Target, an antibiotic biosynthesis monooxygenase from Bacteria: MAIVMVSDAGTDTVEQYDQIINQLDEAGYGNPQGRLSHTAALKDNGSYFVVDVWESAEDLERFAQVLVPLIEAVGGVAPDLKISPLHSMINGR
Binder, the starting nanobody: QVQLVESGGGLVQPGGSLRLSCAASGFYLFLRDMYWVRQAPGKGPEWLSHMSNDGSTKKYTDSVKGRFTISRDNAKNTLYLQMNSLKPDDTAVYYCVAEMPFSEELDYWGQGTQVTVSS

Folding the sequences together gives this model.
């Protein structure tokens, strides 16, 4: 079952986000299996939040095994996630 | 390897308190709905409490409402059950259970910890 995931990075910085993205790309996980979309948004406090769509919660869990160590390596904290079933996805042009 | 390990059980007198812990390894608790389940001798399993993966929803069965509190510490990858005002009827083996939300994967179960409430 496809899911929508919302992750608030708390106080982790956008610089930490960029480092994680670069490390994921270098490790071959820039386009992880089952992630349909990834969006990161700036918060007023200099941190960010992420909205992903995944084909399954299992795909997200597999990716988390790679991602969480990278977050911790840059001094970040494991995220709190809101997970909901996908109801509708409409892509822009 | 995936593992859930309960601890903190033991013998306690009626009216006493215990705090159970459930430590997870091989997976992250922040991705999982968590439950506490107990099974008394000769009875079927009783699902006591549920906590959503983000901790935003907590539910309890009527028999423990107001006496038991479910909580989690995602940094320690550990679930807790604070049990107050214990009664002899609370005597059971207590299990933690991890469920992936919106998935057909099998639930993970711990080995259980014995709680005995007796004078």
């Amino acid at each position: 079952m496809a899911i929508v995931m919302v992750s608030d990075a708390g106080t982790d910085t956008v610089e930490q986000y960029d480092q994680i993205i670069n490390q994921l790309d270098e490790a071959g996980y820039g386009n992880p299996q089952g992630r349909l979309s990834h969006t990161a948004a700036l918060k007023d406090n200099g941190s960010y939040f992420v909205v992903d769509v995944w084909e399954s919660a299992e795909d997200l869990e597999r990716f988390a095994q790679v991602l969480v160590p990278l977050i911790e390596a840059v001094g970040g904290v494991a995220p709190d996630l809101k997970i909901s079933p996908l109801h509708s996805m409409i892509n822009g042009r | 390897q995936v593992q859930l390990v309960e601890s903190g059980g033991g013998l306690v007198q009626p009216g006493g308190s215990l705090r159970l812990s459930c430590a997870a390894s091989g997976f992250y608790l922040f991705l999982r709905d968590m439950y506490w389940v107990r099974q008394a001798p000769g009875k079927g399993p009783e699902w006591l409490s549920h906590m959503s993966n983000d901790g935003s929803t907590k539910k309890y069965t009527d028999s423990v409402k107001g006496r038991f509190t479910i909580s989690r510490d995602n940094a320690k990858n550990t679930l807790y059950l604070q049990m107050n005002s214990l009664k002899p009827d609370d005597t059971a083996v207590y299990y933690c259970v991890a469920e992936m939300p919106f998935s057909e994967e099998l639930d993970y179960w711990g080995q259980g910890t014995q709680v005995t409430v007796s004078s």

Residues are numbered sequentially along each chain as shown, so the nanobody positions do not follow an antibody numbering scheme. The structures described here are models, and the verdicts on binding are computed from them; nothing has been measured.

The site on the target combines three surfaces. Helical residues A57, E58, L60, E61, A64, Q65, V68 and P69 supply a face that is partly nonpolar and partly acidic. The loop residues A78, P79, D80 and L81 lie alongside, and M1, I3, I83, S84 and P85 form a mostly nonpolar patch. In the starting model, CDR1 of the binder covers much of the helix: Y28 rests against A64, Q65 and V68, F30 against V68, A78 and L81, and L31 against L60, E61 and L81, while R32 forms a salt bridge with E61. In CDR2, the side chain of N53 hydrogen-bonds to the backbone of L81. In CDR3, M100 contacts A57 and E61, F102 covers the M1/I3/I83/S84/P85 patch, S103 hydrogen-bonds to E58, and E105 sits against E58 with E61 also near, placing like charges close together. This starting design is the first baseline.

The first mutant combines D54Q in CDR2 with E104R in CDR3. In the baseline, D54 only grazes L81 and K82 of the target, and E104 only grazes E58. The pair is predicted to impair binding, and the baseline stands. Q54 now lies against K82, R104 finds no lasting partner on the target, and F102 loses its contact with I3. One likely factor is the loss of a negative charge near the positive K82, but the two mutations cannot be separated here.

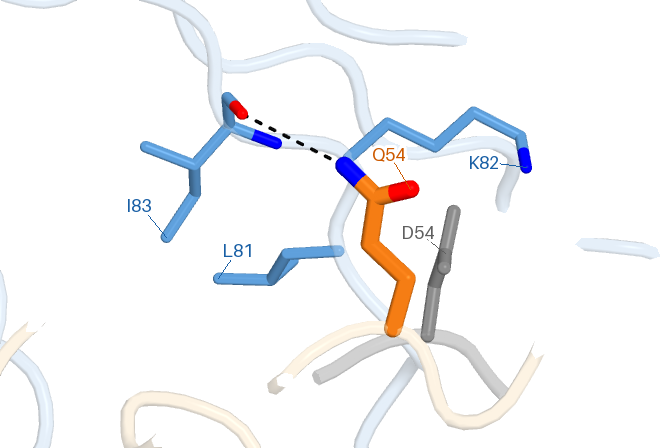
Close-up of D54Q, with the old side chain in gray, the new one in orange and target residues L81, K82 and I83 in blue. In every panel, a dashed line is a polar contact in that particular model; a bond that most other predictions lack is treated as absent in the text.

The next mutant carries N53F, also in CDR2, replacing the side chain that hydrogen-bonds to the backbone of L81. Binding is predicted to be impaired, so N53 is kept. F53 does gain surface contact, resting on L81, K82 and I83, but a phenylalanine side chain cannot form the hydrogen bond that asparagine made. The probable reading is that the added nonpolar contact does not repay that loss.

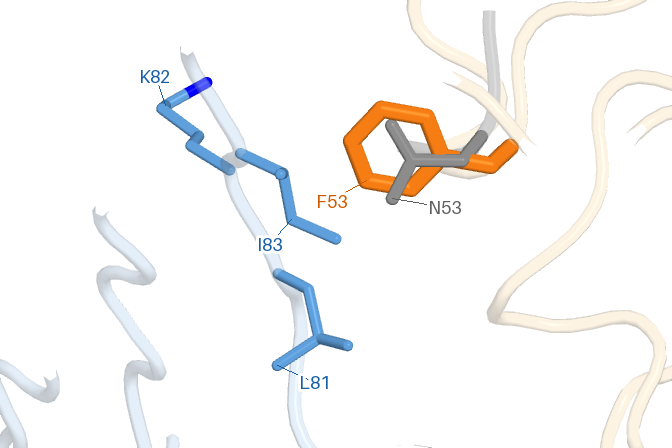
Close-up of N53F beside target residues L81, K82 and I83.

F27H changes a CDR1 residue at the margin of the site, where F27 makes only light contact with E61 and Q65. The mutant is predicted to bind about as well as the baseline, which is retained. H27 touches the same two target residues just as lightly, and elsewhere D54 of the binder now forms a salt bridge with K82. A side chain that contributes so little contact can probably be exchanged at little cost.

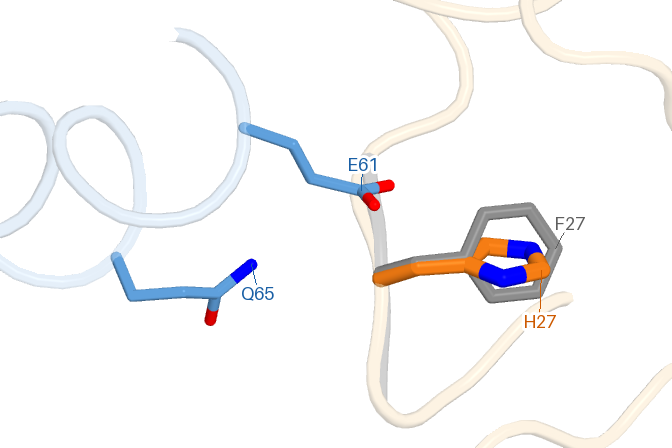
Close-up of F27H beside target residues E61 and Q65.

L31V shortens a CDR1 side chain that packs against L60, E61 and L81. Predicted binding is essentially unchanged, and L31 stays in the baseline. V31 keeps only the contact with E61, yet the neighbors shift in compensation: F27 now packs against E61, and M100 reaches E58. These new contacts may offset what the smaller side chain gives up.

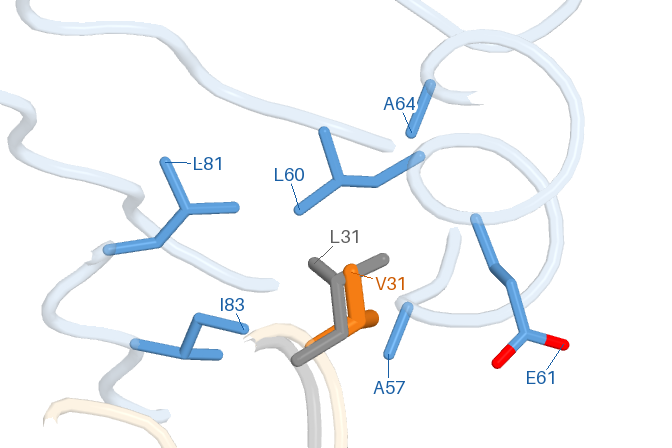
Close-up of L31V beside target residues A57, L60, E61, A64, L81 and I83.

The following mutant pairs F102E with E104H, both in CDR3. F102 covers M1, I3, I83, S84 and P85, whereas E104 barely meets E58. The double mutant is predicted to impair binding and is not carried forward. E102 retains M1 and P85 but gives up I3, I83 and S84; H104 has no lasting target contact. Elsewhere, D54 moves against K82 and E105 no longer packs on E58. A charged side chain is poorly matched to a largely nonpolar patch, which may account for much of the result, although E104H changes at the same time.

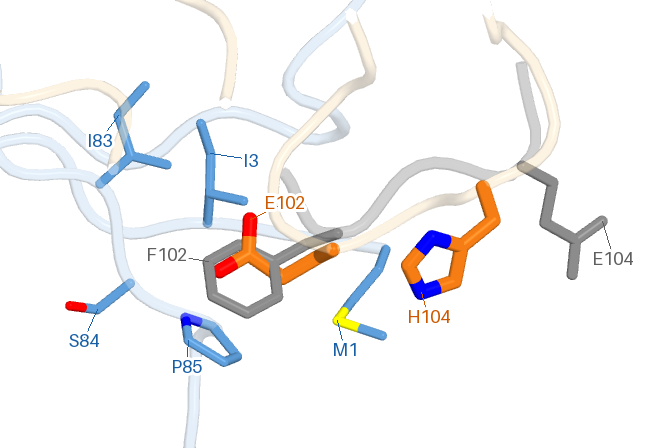
Close-up of the F102E and E104H mutant beside target residues M1, I3, I83, S84 and P85.

F102G comes together with S103T. The first removes the whole aromatic side chain from the same patch; the second alters the serine that hydrogen-bonds to E58. This mutant, too, is predicted to impair binding, leaving the baseline as it was. G102 merely brushes M1 and P85. T103 packs against M1 and its hydrogen bond to E58 is gone, while P101 picks up I83 and E105 moves away from E58. Lost nonpolar contact and the lost hydrogen bond are both plausible causes, and this pair does not tell them apart.

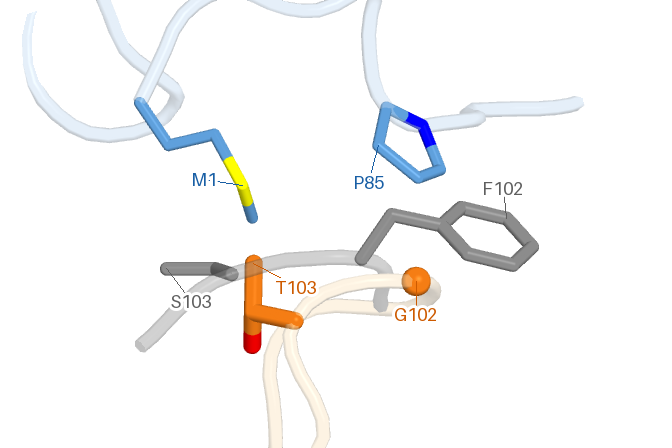
Close-up of F102G and S103T beside target residues M1 and P85, with the old binder laid onto the new pose.

Y28H returns to CDR1, where Y28 lies across A64, Q65 and V68 on the target's helix. The mutation is predicted to impair binding, and Y28 remains. The model cannot place H28 with any certainty, so no replacement contacts can be read from it. Histidine is smaller and more polar than tyrosine, and it probably covers this stretch of helix less well.

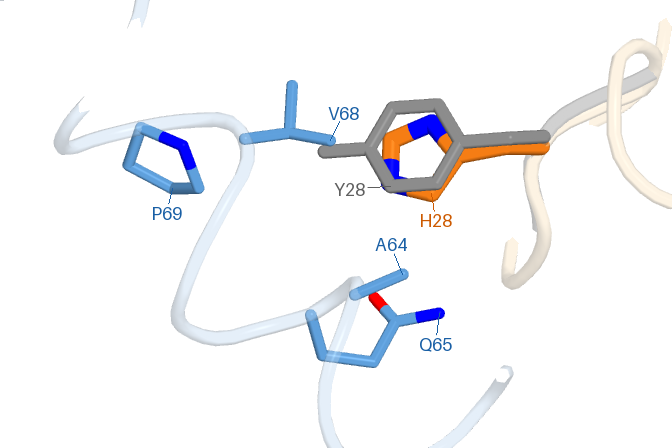
Close-up of Y28H beside target residues A64, Q65, V68 and P69.

F102Y keeps an aromatic ring at the CDR3 position facing M1, I3, I83, S84 and P85, and adds a hydroxyl group. This mutant is predicted to improve binding, and it becomes the new baseline. Y102 contacts the same five target residues as F102 did. D54 also gains a salt bridge with K82, but that bridge appeared with F27H without any predicted benefit. The contacts therefore do not fully explain the gain; the hydroxyl may simply suit the more polar part of this surface.

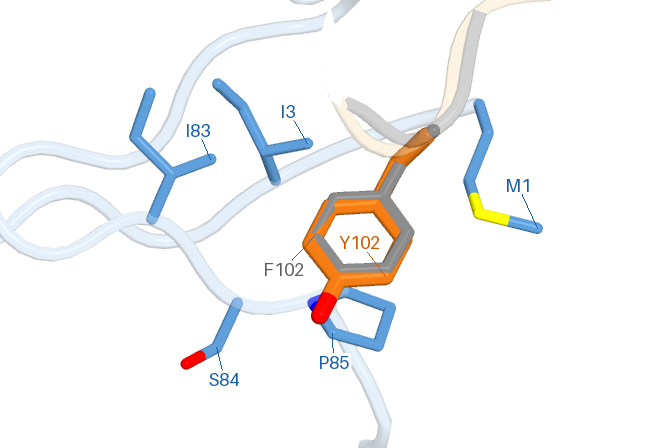
Close-up of F102Y beside target residues M1, I3, I83, S84 and P85.

F30H is made on the Y102 baseline, in which the CDR1 residue F30 packs against V68, P79 and L81. Binding is predicted to be strongly impaired, and the mutation is dropped. H30 only skims P79 and D80. Two polar interactions appear elsewhere, a salt bridge from R72 of the binder to D80 and a hydrogen bond from N74 to the same residue, but they evidently do not compensate in the prediction. The likely cause is the loss of a large nonpolar side chain from a nonpolar pocket.

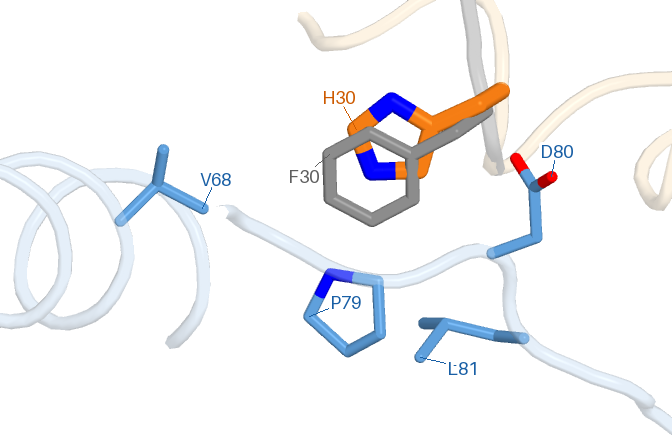
Close-up of F30H beside target residues V68, P79, D80 and L81.

F27L revisits the marginal CDR1 position whose phenylalanine lightly touches E61 and Q65. Once more, predicted binding hardly moves, and F27 is kept. L27 makes the same faint contacts, and the only other listed change is that F30 no longer packs on P79. As with histidine here, the side chain seems too peripheral for its identity to matter much.

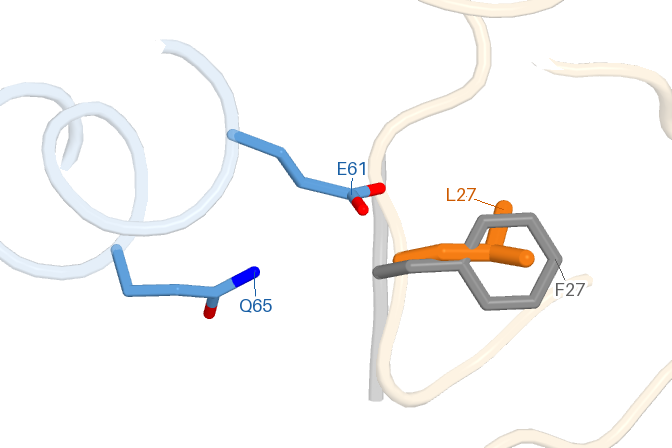
Close-up of F27L beside target residues E61 and Q65.

D54A tests CDR2 position 54 by itself, now that D54 forms a salt bridge with K82 in the baseline. The mutant is predicted to impair binding, and the aspartate stays. A54 has no charge to offer K82 and makes only slight contact with A78, P79 and D80. Losing the opposite-charge pairing is the simplest explanation, and it agrees with the earlier result for the pair containing D54Q.

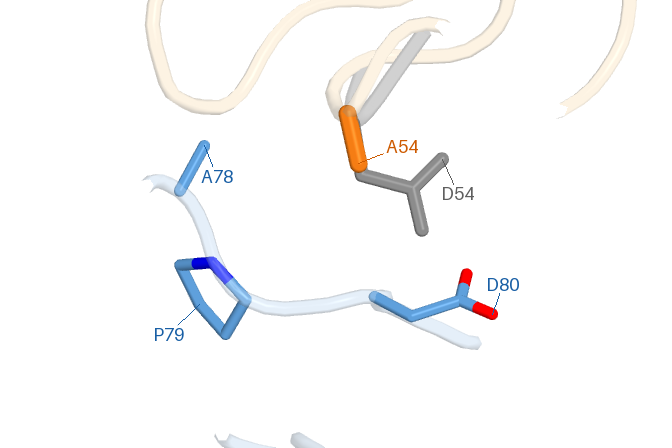
Close-up of D54A beside target residues A78, P79 and D80, with the old binder laid onto the new pose.

Another double mutant joins F30H to M100F. F30 packs against V68, P79 and L81, and M100, in CDR3, against A57 and E61. Binding is predicted to be strongly impaired, and neither mutation is retained. The model gives no dependable position for either new side chain. Since F30H alone has already produced a loss of this size, it could be sufficient to explain the outcome; whether phenylalanine at 100 helps or harms remains unknown.

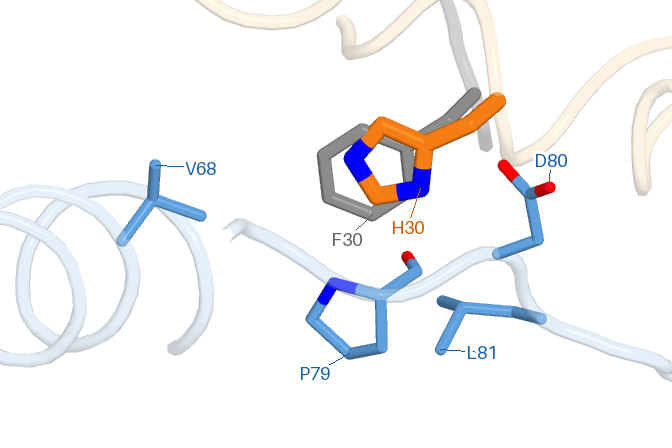
Close-up of F30H, from the mutant that also carries M100F, beside target residues V68, P79, D80 and L81.

F30M is combined with E105G. Here the CDR1 phenylalanine gives way to a flexible nonpolar side chain, and in CDR3 the acid that packs on E58, with E61 also close by, is removed. The pair is predicted to improve binding and becomes the new baseline. M30 packs on A78 in place of V68, P79 and L81, and G105 just grazes E58. Relief of the repulsion between E105 and the two target acids is a reasonable explanation, but the mutations come together and neither can be given the credit.

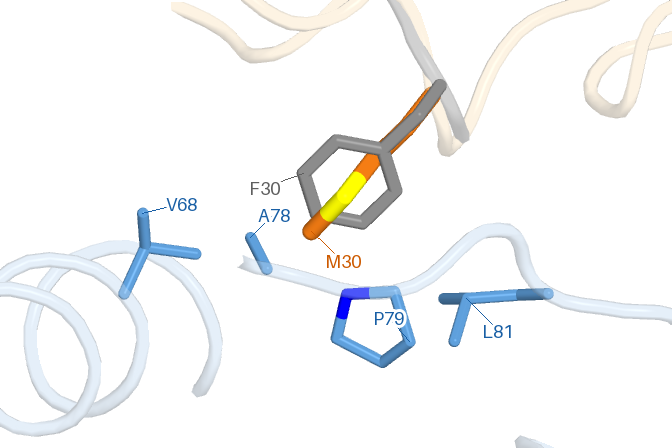
Close-up of F30M, from the mutant that also carries E105G, beside target residues V68, A78, P79 and L81.

Y108I replaces a CDR3 tyrosine that makes only a glancing contact with E61. The mutant is predicted to bind about the same, and Y108 stays. I108 has no lasting contact with the target. Little was touching the target at this position beforehand, so little appears to be lost.

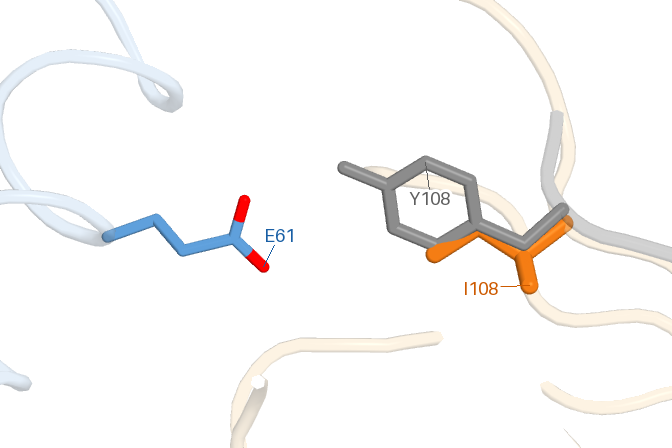
Close-up of Y108I beside target residue E61.

The next mutant joins Y102M to S103L. Y102 covers M1, I3, I83, S84 and P85, and S103 hydrogen-bonds to E58. The result is a predicted strong impairment of binding, and the baseline is unchanged. Neither new side chain settles into a position the model can support. Methionine lacks the aromatic ring and leucine cannot hydrogen-bond through its side chain, so either change could contribute; the share of each is unresolved.

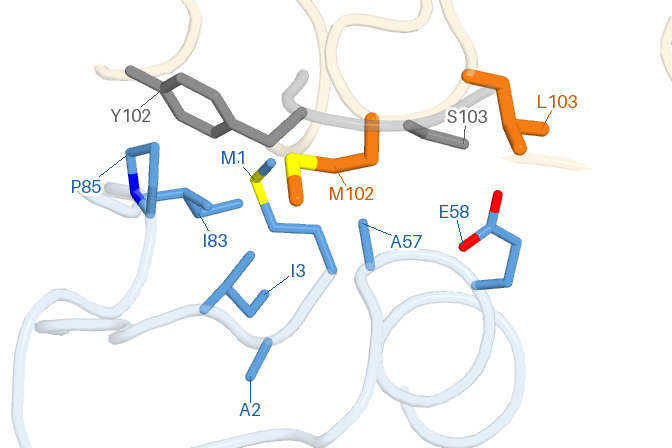
Close-up of Y102M and S103L beside target residues M1, A2, I3, A57, E58, I83 and P85.

M30F restores phenylalanine in CDR1 and is paired with M100L in CDR3. Before the change, M30 packs on A78, and M100 on A57 and E61. The double mutant is predicted to improve binding and is taken as the new baseline. F30 now spans V68, A78, P79 and L81, while L100 keeps A57 and E61 and adds E58. Broader nonpolar contact at both positions probably helps, though the separate contributions are not known.

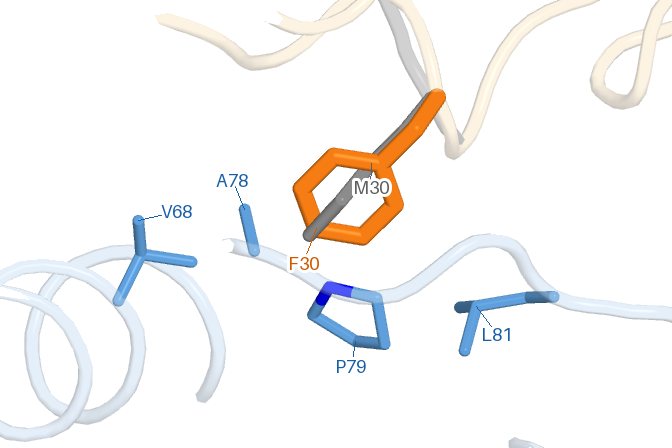
Close-up of M30F, from the mutant that also carries M100L, beside target residues V68, A78, P79 and L81.

Y102K places a long, positively charged side chain where Y102 packs against M1, I3, I83, S84 and P85. Predicted binding is strongly impaired, and Y102 is kept. K102 holds on to P85 alone. Because this is a single mutation, the loss can be assigned to position 102, where a charged, non-aromatic side chain appears ill-suited to the mostly nonpolar patch.

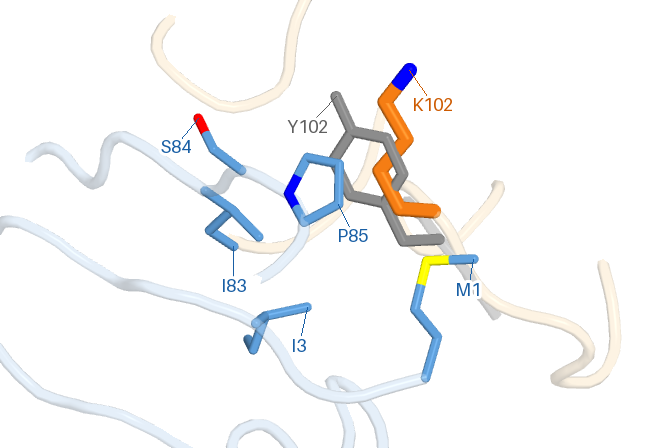
Close-up of Y102K beside target residues M1, I3, I83, S84 and P85.

L100D puts an acid at the CDR3 position where L100 contacts A57, E58 and E61. The mutation is predicted to impair binding strongly, and it is not adopted. D100 has no reliable placement in the model. An added negative charge near E58 and E61 would be expected to cause repulsion, and the nonpolar contact of leucine is lost as well.

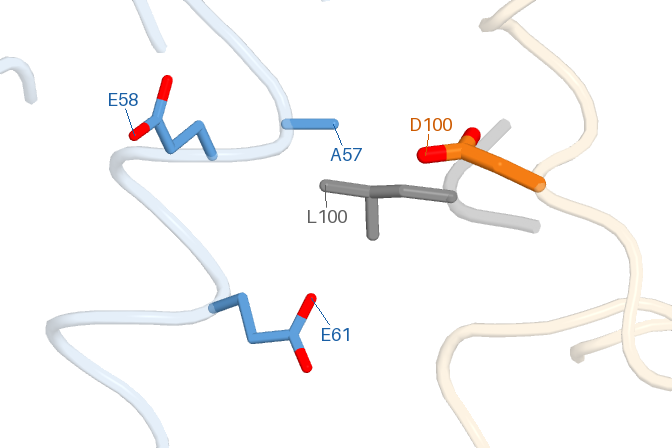
Close-up of L100D beside target residues A57, E58 and E61.

The best design overall is therefore the mutant made by M30F and M100L. It differs from the starting nanobody by M100L, F102Y and E105G, all in CDR3, with phenylalanine back at position 30, and it is predicted to bind far better than the start.

Final design: QVQLVESGGGLVQPGGSLRLSCAASGFYLFLRDMYWVRQAPGKGPEWLSHMSNDGSTKKYTDSVKGRFTISRDNAKNTLYLQMNSLKPDDTAVYYCVAELPYSEGLDYWGQGTQVTVSS

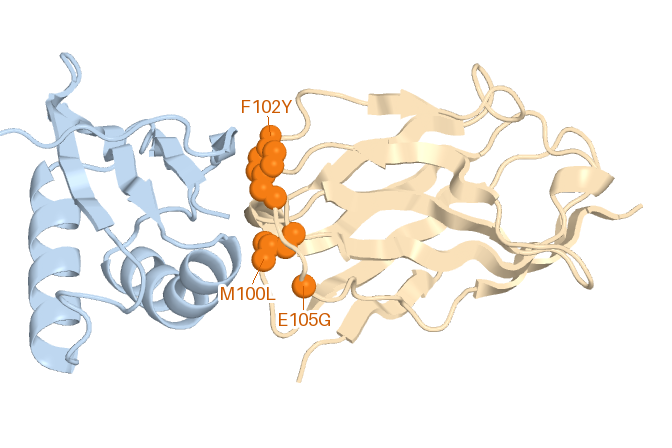
The whole final complex, with the target in pale blue, the binder in pale orange and the side chains that differ from the start as orange spheres.

Taken together, the predictions favor a binder that lays aromatic and nonpolar side chains over the target's nonpolar surfaces and keeps negative charge away from E58 and E61. Position 102 is the clearest case: an aromatic residue covers M1, I3, I83, S84 and P85, tyrosine is preferred to phenylalanine, and lysine is strongly disfavored. Glutamate, glycine and methionine also do poorly there, though each was tried alongside a second mutation. Position 30 needs a sizable nonpolar side chain against V68, A78, P79 and L81. Histidine fails there on its own, while methionine is tolerated in one favorable pair and phenylalanine returns in another. Position 100 suits leucine beside A57, E58 and E61, and aspartate should be avoided.

Polar contacts matter where they have a definite partner. Asparagine at 53, bonded to the backbone of L81, is favored over phenylalanine, and tyrosine at 28 over histidine on the helix. Aspartate at 54 is preferred to alanine, probably because of K82, even though that salt bridge is not among the main contacts of the final model. S103 and R32 pair with E58 and E61, respectively; changes at 103 were seen only within unfavorable pairs, and R32 was never varied, so their importance is inferred from the contacts. Glycine at 105 is consistent with relieving repulsion, but it arrived together with F30M. Positions 27, 31 and 108 tolerate the substitutions tried, which makes them less promising places to seek large gains.